User: A phenylalanine on a strand, flanked by charged residues, marks a site on the single-stranded DNA-binding protein from Actinomycetes. How does this nanobody meet it?

Target: MSTSEHAAAPPSALGDNDDCNAIALRGRLSGEVEFREIPSGSTVAVWRLVVRRTTRDLNSSVTVDTIDCESFSKQVMRSAGRWSDGDRVEVEGALRRRFWQTPAGARSRYVVDVRAARKGAVRRET

Starting nanobody: QVQLQESGGGLVQPGGSLRLSCAASGFVSSIKSMRWYRQAPGEEREFVAFISLKVDLTNYADSVKGRFTISRDNGKNTLYLQMNSLKPEDTAVYFCVAAYSMDDKSWGQGTQVTVSS

The two are predicted to dock like this:
């Protein structure tokens, strides 16, 4: 933001700032979607999305990224229950860092918290 | 590790019903979800129905929703697919699949369903 908008009103603690956390990916499902119950009794869907890199990393021969995805959205879970290994999937959501405790100490990983997803077009040239 | 045996296929007239069974044996406690797939000659396998064994969730392909019901038996290691209002386009070999993780699954041998007058 190059202009100092007259933000004279003090922002609230939440939802009134310029921060952005928006993820959009399109790739292929790797393996099966899993559905898990978390301790609160809620259901989460988890999967991996393989996304091809548009350019090769200078220090790596790796051509894809395998991105961990999860969703608590019932609409997404109903869609994900229909997906098969190798399907093209588009996802939108936010990047989250999840934490948990182990005997060796606190651990974390990054995951895309998916809020919208759709299955891609059917392939005709296998 | 897990063996799956489908049964209940056969020849049925349009509008009829069939109930497919998938009996699981072996280390069945490791199964997290089960699916039915189908494959018509010359076509790729197609998702039909899904059931989680860990949470209360089922899902269906749009082409079968409202006509097919996936379920399992209490205390038995048997998965069912109730198929009602059958159409000629439902003709296929139906496969039962058990998933243990994202990467591990077992397939059954398949059972033929033919919908023809």
């Amino acid at each position: 933001m190059s202009t100092s908008e007259h933000a004279a009103a003090p922002p609230s603690a939440l939802g009134d700032n310029d921060d952005c956390n928006a993820i959009a990916l399109r790739g292929r499902l790797s393996g099966e979607v899993e559905f898990r119950e978390i301790p609160s009794g809620s259901t989460v869907a988890v999967w991996r999305l393989v996304v091809r890199r548009t350019t090769r990393d200078l220090n790596s021969s790796v051509t894809v990224d395998t991105i961990d995805c999860e969703s608590f959205s019932k609409q997404v879970m109903r869609s994900a229950g229909r997906w098969s290994d190798g399907d093209r999937v588009e996802v939108e959501g936010a990047l989250r860092r999840r934490f948990w405790q182990t005997p060796a100490g606190a651990r974390s990983r990054y995951v895309v918290d998916v809020r919208a997803a759709r299955k891609g077009a059917v392939r005709r040239e296998t | 590790q897990v063996q799956l045996q489908e049964s209940g296929g056969g020849l049925v007239q349009p509008g009829g019903s069939l109930r497919l069974s998938c009996a699981a044996s072996g280390f069945v406690s490791s199964i997290k979800s089960m699916r039915w797939y189908r494959q018509a000659p010359g076509e790729e396998r197609e998702f039909v129905a899904f059931i989680s064994l860990k949470v209360d969730l089922t899902n269906y392909a749009d082409s079968v929703k409202g006509r097919f019901t996936i379920s399992r038996d209490n205390g038995k290691n048997t998965l069912y697919l109730q198929m009602n209002s059958l159409k000629p386009e439902d003709t296929a070999v139906y496969f039962c699949v058990a998933a243990y993780s994202m990467d591990d699954k077992s397939w059954g041998q398949g059972t033929q369903v033919t919908v023809s007058s």

Advisor: Every structure and binding outcome here is computed, not measured. Numbering runs sequentially along each chain, without an antibody scheme.

That residue, target Phe35, lies against the binder's CDR2 residues Phe50, Leu57 and Val55. CDR1 and CDR3 form salt bridges with target Glu32, Glu34 and Arg48, while the framework meets the target's helical Arg82 and loop residue Ser84.

User: What do K54T and Y100F do? Binder Lys54 in CDR2 grazes target Phe35, and Tyr100 in CDR3 has no lasting contact.

Advisor: Predicted affinity is about unchanged, so the start remains the running best. Thr54 hydrogen-bonds to the backbone of target Phe35, while binder Lys32 loses its salt bridge with target Glu34. Gain and loss may cancel.

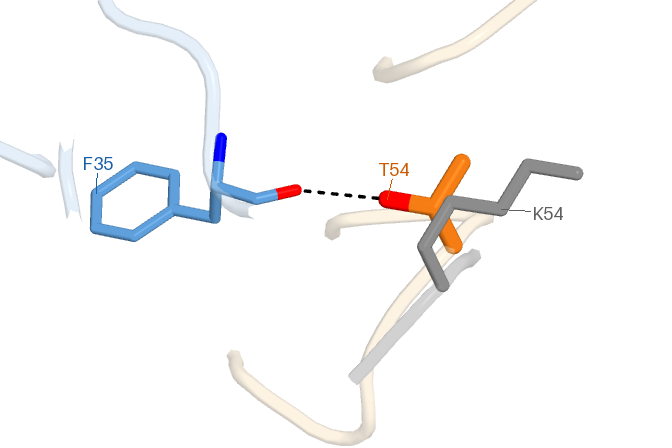
K54T beside target Phe35, with the old side chain gray, the new one orange and the target blue. Each close-up shows one of several predicted models, with close polar atoms joined by dashes; the description keeps to bonds found in a majority of the models.

User: And R35K, F50T, S52R and N59Y? Binder Arg35 pairs with target Glu32, Phe50 and, faintly, Ser52 touch target Phe35, and Asn59 hydrogen-bonds to the backbone of target Arg78.

Advisor: This mutant is predicted to destabilize the complex greatly. No reliable pose emerges, so its contacts are unknown. Losing an aromatic ring while enlarging nearby side chains may spoil the fit.

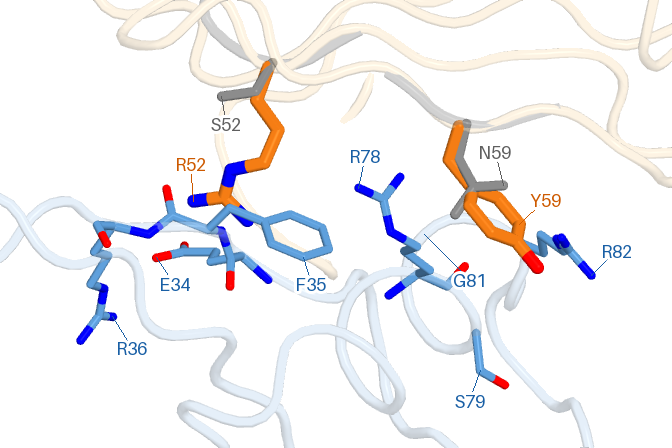
N59Y and S52R laid onto the earlier pose, near target Phe35, Arg78 and Arg82.

User: What about K32R, V55I, M102I and K105A? Binder Lys32 and Lys105 pair with target Glu34 and Glu32 respectively, Val55 touches target Phe35, and Met102 lies across target Val46, Trp47 and Arg48.

Advisor: Predicted affinity decreases sharply, and the binder cannot be placed with confidence. A deleted salt bridge or a branched replacement for flexible methionine could be responsible.

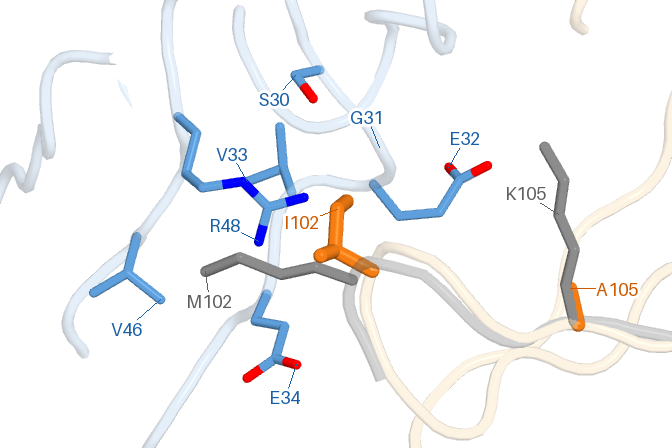
M102I and K105A superimposed on the earlier pose, near target Glu32, Val46 and Arg48.

User: How do N59D and S101R fare? Binder Asn59 sits against the target helix at Arg78, Gly81 and Arg82, and Ser101 skims target Glu32 and Glu34.

Advisor: They are predicted to destabilize the complex severely, leaving no dependable pose. Both new charges look complementary to the target, so arginine's bulk may be the trouble, though neither mutation is isolated.

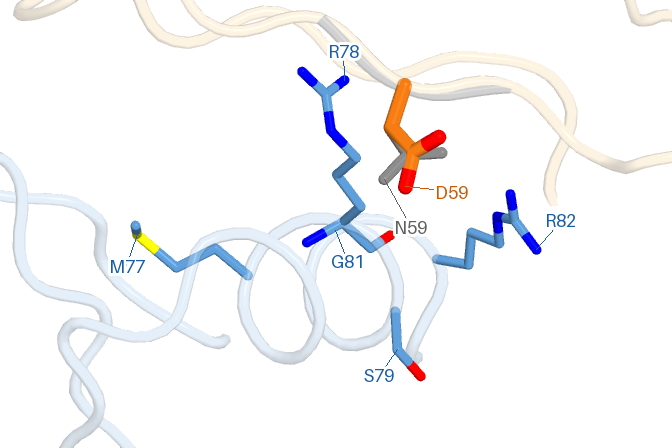
N59D laid onto the earlier pose, beside target Arg78, Gly81 and Arg82.

User: Take F50A, S52T, V55I and L57I. All four original residues border target Phe35, Ser52 only lightly.

Advisor: There is a large decrease in predicted affinity, with no settled binding mode. Alanine probably leaves a cavity that the branched side chains nearby cannot fill.

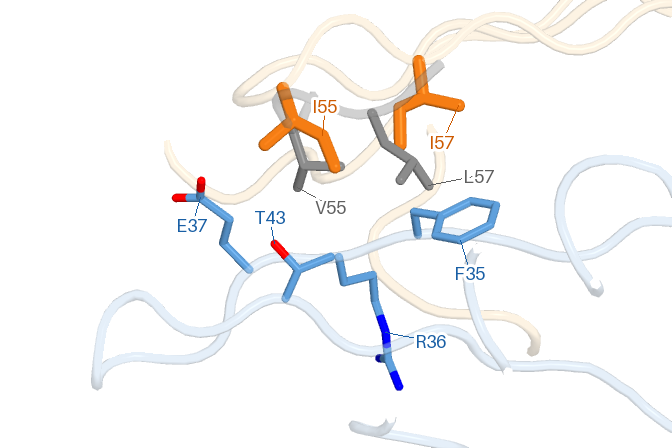
V55I and L57I with target Phe35, Arg36, Glu37 and Thr43.

User: What of R35H and F50I, where binder Arg35 pairs with target Glu32 and Phe50 rests on target Phe35?

Advisor: Predicted affinity decreases steeply, and the pose is uncertain. Histidine is shorter than arginine and mostly neutral, and isoleucine lacks a flat ring, so both contacts may suffer.

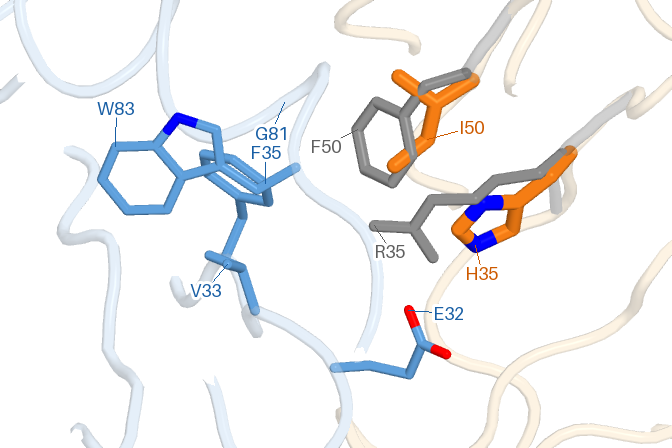
R35H and F50I overlaid on the earlier pose, near target Glu32, Phe35 and Trp83.

User: And K32Y, S52N, V55I and L57Q? Binder Lys32 pairs with target Glu34, and the others surround target Phe35.

Advisor: The set is predicted to destabilize the complex greatly, and no trustworthy contacts emerge. Polar amides plausibly make a poor cover for the target's ring.

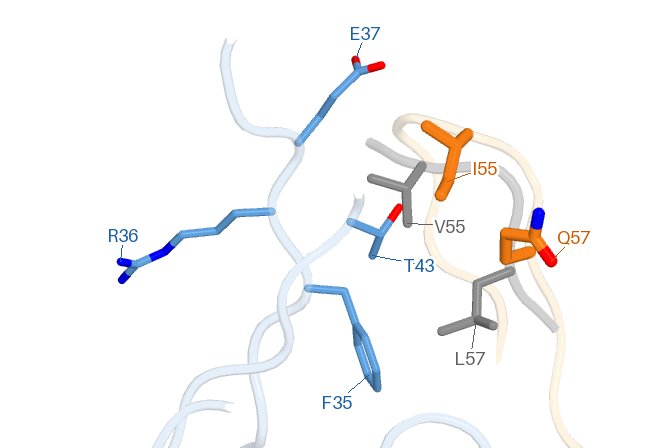
V55I and L57Q laid onto the earlier pose, near target Phe35 and Thr43.

User: What happens with M102S and D103N? Binder Met102 covers target Val46 through Arg48, and Asp103 forms a salt bridge with that arginine.

Advisor: Predicted affinity decreases by a wide margin, without a credible pose. Removing a long nonpolar side chain and a charge together probably loosens CDR3 from this strand.

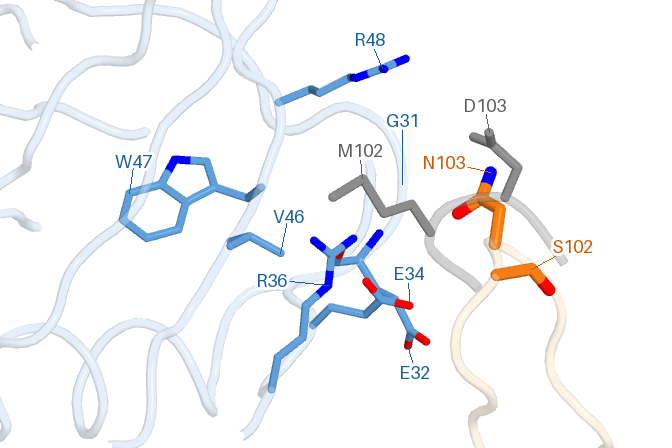
M102S and D103N with target Val46, Trp47 and Arg48.

User: Consider S52R and S101F. Binder Ser52 only brushes target Phe35, as Ser101 does target Glu32 and Glu34.

Advisor: This pair is predicted to destabilize the complex strongly, and its placement is unresolved. Light contact need not mean spare room, and large residues may crowd the interface here.

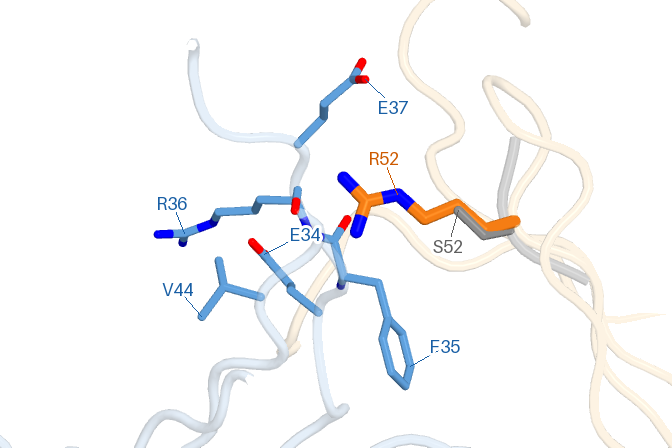
S52R superimposed on the earlier pose, near target Glu34, Phe35 and Arg36.

User: What about K54T with A99I? Binder Lys54 grazes target Phe35, and Ala99 in CDR3 makes no consistent contact.

Advisor: Predicted affinity increases greatly, and this mutant becomes the running best. Thr54 hydrogen-bonds to the backbone of target Phe35, and Ile99 rests against target Glu32. Binder Arg35 gains hydrogen bonds to the target backbone at Gly81 and Trp83, while Lys32 loses its salt bridge. Since K54T with Y100F changes little, isoleucine filling a gap is the likelier cause, perhaps in concert with threonine.

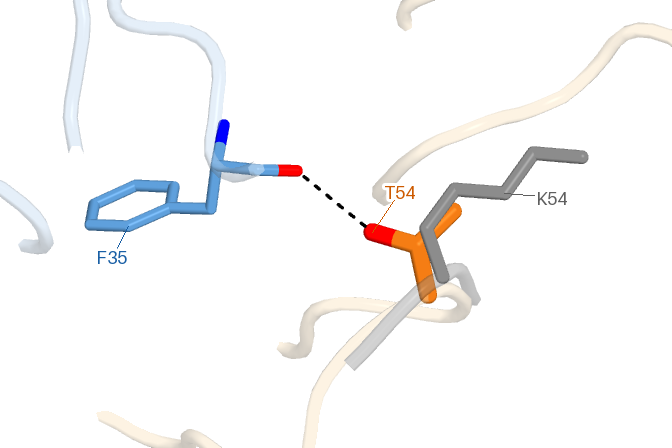
K54T next to target Phe35.

User: With those carried forward, what do S101R and M102N do? Binder Ser101 skims target Glu32 and Glu34, and Met102 covers target Val46 through Arg48.

Advisor: They are predicted to destabilize the complex severely, with no reliable pose. Arginine may crowd the loop, and short, polar asparagine is unlikely to reproduce methionine's packing.

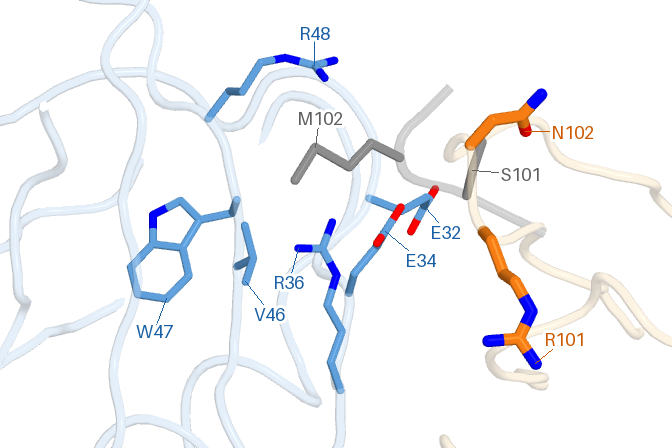
M102N and S101R laid onto the earlier pose, near target Glu32, Glu34 and Val46.

User: And F50V, V55L, I99V and D103R? Binder Phe50 and Val55 touch target Phe35, Ile99 meets target Glu32, and Asp103 pairs with target Arg48.

Advisor: A large decrease in predicted affinity follows, and the contacts cannot be read. Arg103 may repel target Arg48, while the smaller valines may leave gaps.

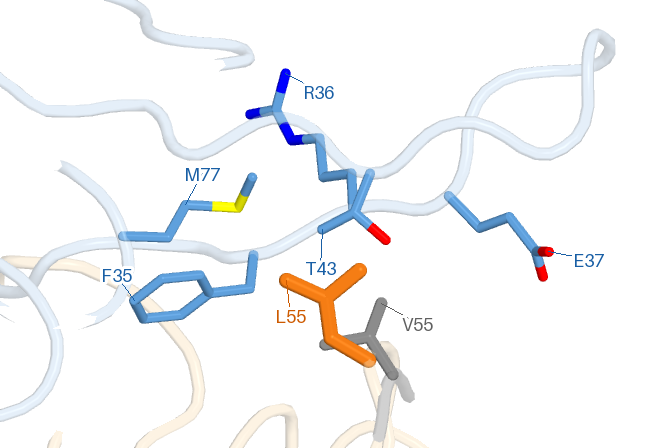
V55L overlaid on the earlier pose, near target Phe35, Thr43 and Met77.

User: How about L53Y, T58I, N59D and S101N? Binder Leu53 and Thr58 lack stable contacts, Asn59 hydrogen-bonds to the backbone of target Arg78, and Ser101 skims target Glu32 and Glu34.

Advisor: Together they are predicted to stabilize the complex, and all four join the running best. Asp59 lies against target Arg78 and forms a salt bridge with target Arg82. Tyr53 makes no steady contact, and Ile58 and Asn101 only slight ones. Binder Ser52 and Thr54 settle against target Phe35 as Leu57 leaves it, Phe50 reaches target Arg82, and Lys105 loses a salt bridge with target Asp85.

An acid plausibly suits this arginine-rich helix, though the credit cannot be divided. It also points to S101R as the likelier problem in the earlier N59D mutant.

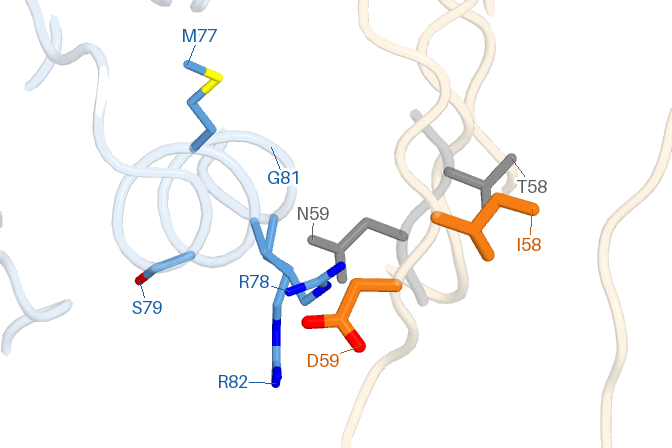
N59D and T58I with target Met77, Arg78 and Arg82.

User: What follows from T54Q and D59N? Binder Thr54 hydrogen-bonds to target Phe35 and touches target Arg36 and Glu37, while Asp59 pairs with target Arg82.

Advisor: Predicted affinity decreases. Gln54 hardly reaches target Phe35 and lacks the hydrogen bond, while Asn59 trades the salt bridge for a bond to the backbone of target Arg78. Either loss could matter.

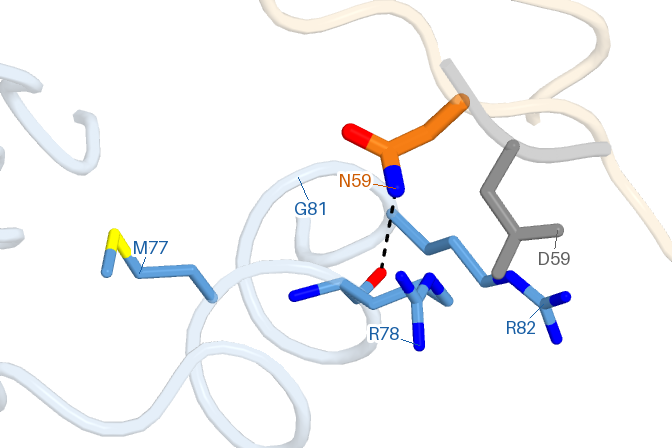
D59N beside target Arg78, Gly81 and Arg82.

User: And K32S, F50Y, L57F and D59Y? Binder Lys32 grazes target Glu34, Phe50 spans target Phe35, Gly81 and Arg82, and Leu57 and Asp59 line the target helix.

Advisor: This mutant is predicted to destabilize the complex greatly, with no convincing pose. Larger aromatic residues may overfill the space beside the helix, and tyrosine cannot keep aspartate's salt bridge.

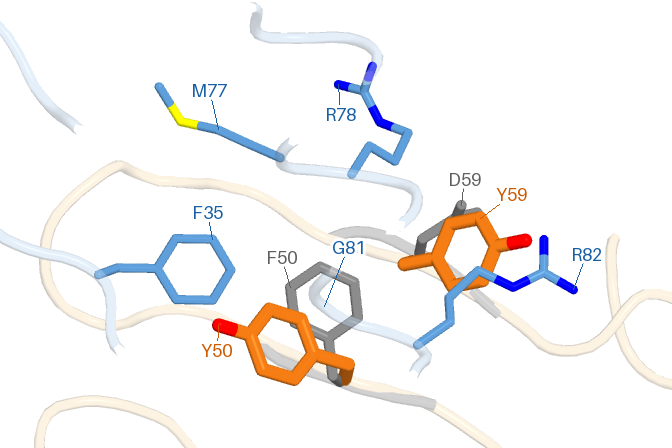
D59Y and F50Y laid onto the earlier pose, near target Phe35, Arg78 and Arg82.

User: What about L57Q, D59T, M102A and K105R? In that order, the old residues contact target Met77 and Arg78, Arg82, Val46 through Arg48, and Glu32.

Advisor: Predicted affinity decreases sharply, and the binder's position is unclear. The likely cost is lost nonpolar packing in both CDR2 and CDR3, along with the acid facing target Arg82.

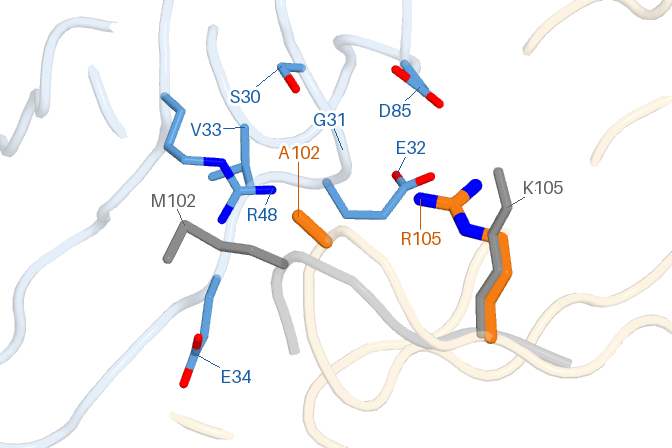
M102A and K105R superimposed on the earlier pose, near target Glu32, Arg48 and Asp85.

User: How do V55I and D59N compare? Binder Val55 touches target Phe35 and Thr43, and Asp59 pairs with target Arg82.

Advisor: Predicted affinity holds roughly level, and the running best stays. Ile55 keeps valine's contacts, Asn59 bonds to the backbone of target Arg78, and binder Lys105 regains its salt bridge with target Asp85. Unless isoleucine masks a loss, asparagine serves about as well as aspartate, which implicates T54Q in the earlier decrease.

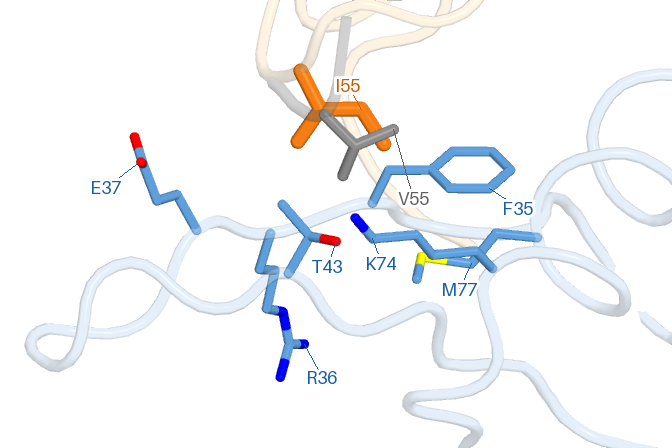
V55I with target Phe35, Thr43 and Met77.

User: And T54Q with N101S? Binder Thr54 lies along target Phe35 through Glu37, bonding to the backbone, and Asn101 brushes target Glu32 and Glu34.

Advisor: The pair is predicted to destabilize the complex. Gln54 touches target Phe35 but loses the hydrogen bond and the neighboring contacts, whereas Ser101 is as lightly engaged as asparagine. Both T54Q mutants suggest that threonine's short reach suits this strand.

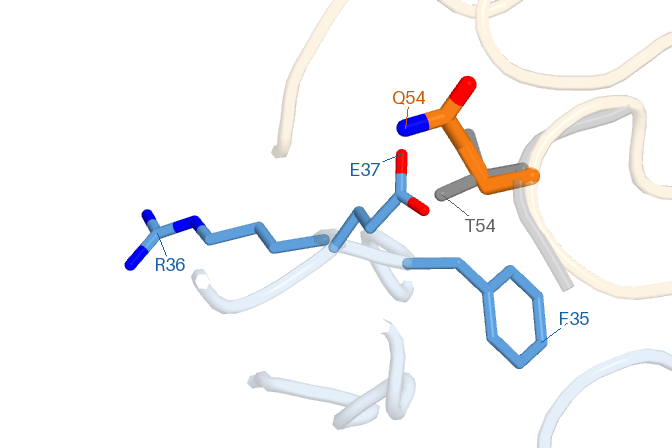
T54Q beside target Phe35, Arg36 and Glu37.

User: Which design is best overall?

Advisor: The one carrying L53Y, K54T, T58I, N59D, A99I and S101N. Its predicted affinity increases greatly over the start, though the modelled interface is only moderately confident.

Its sequence: QVQLQESGGGLVQPGGSLRLSCAASGFVSSIKSMRWYRQAPGEEREFVAFISYTVDLIDYADSVKGRFTISRDNGKNTLYLQMNSLKPEDTAVYFCVAIYNMDDKSWGQGTQVTVSS

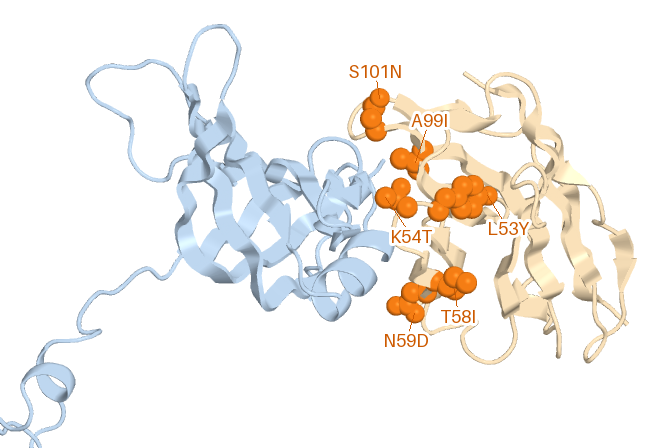
The whole final complex, with the target pale blue, the binder pale orange and side chains that differ from the start as orange spheres.

User: What does this target want from a binder?

Advisor: Around target Phe35, the predictions favor an aromatic Phe50, valine or isoleucine at 55, and Thr54 bonding to the strand's backbone. Along the target helix they favor Leu57, aspartate or asparagine at 59, and binder Arg35 reaching the backbone. Framework Phe47 and Asp62 meet target Arg82, and Tyr37 meets target Ser84, though their importance is untested.

In CDR3, they favor nonpolar Ile99 and positive Lys105 at target Glu32, flexible Met102 across target Val46 through Arg48, and acidic Asp103 opposite that arginine.

They disfavor bulky residues at binder positions 52 and 101, glutamine at 54, and the tested replacements for Arg35, Phe50, Leu57, Met102 and Asp103. Because every mutant combines mutations, each preference for a single position remains an inference.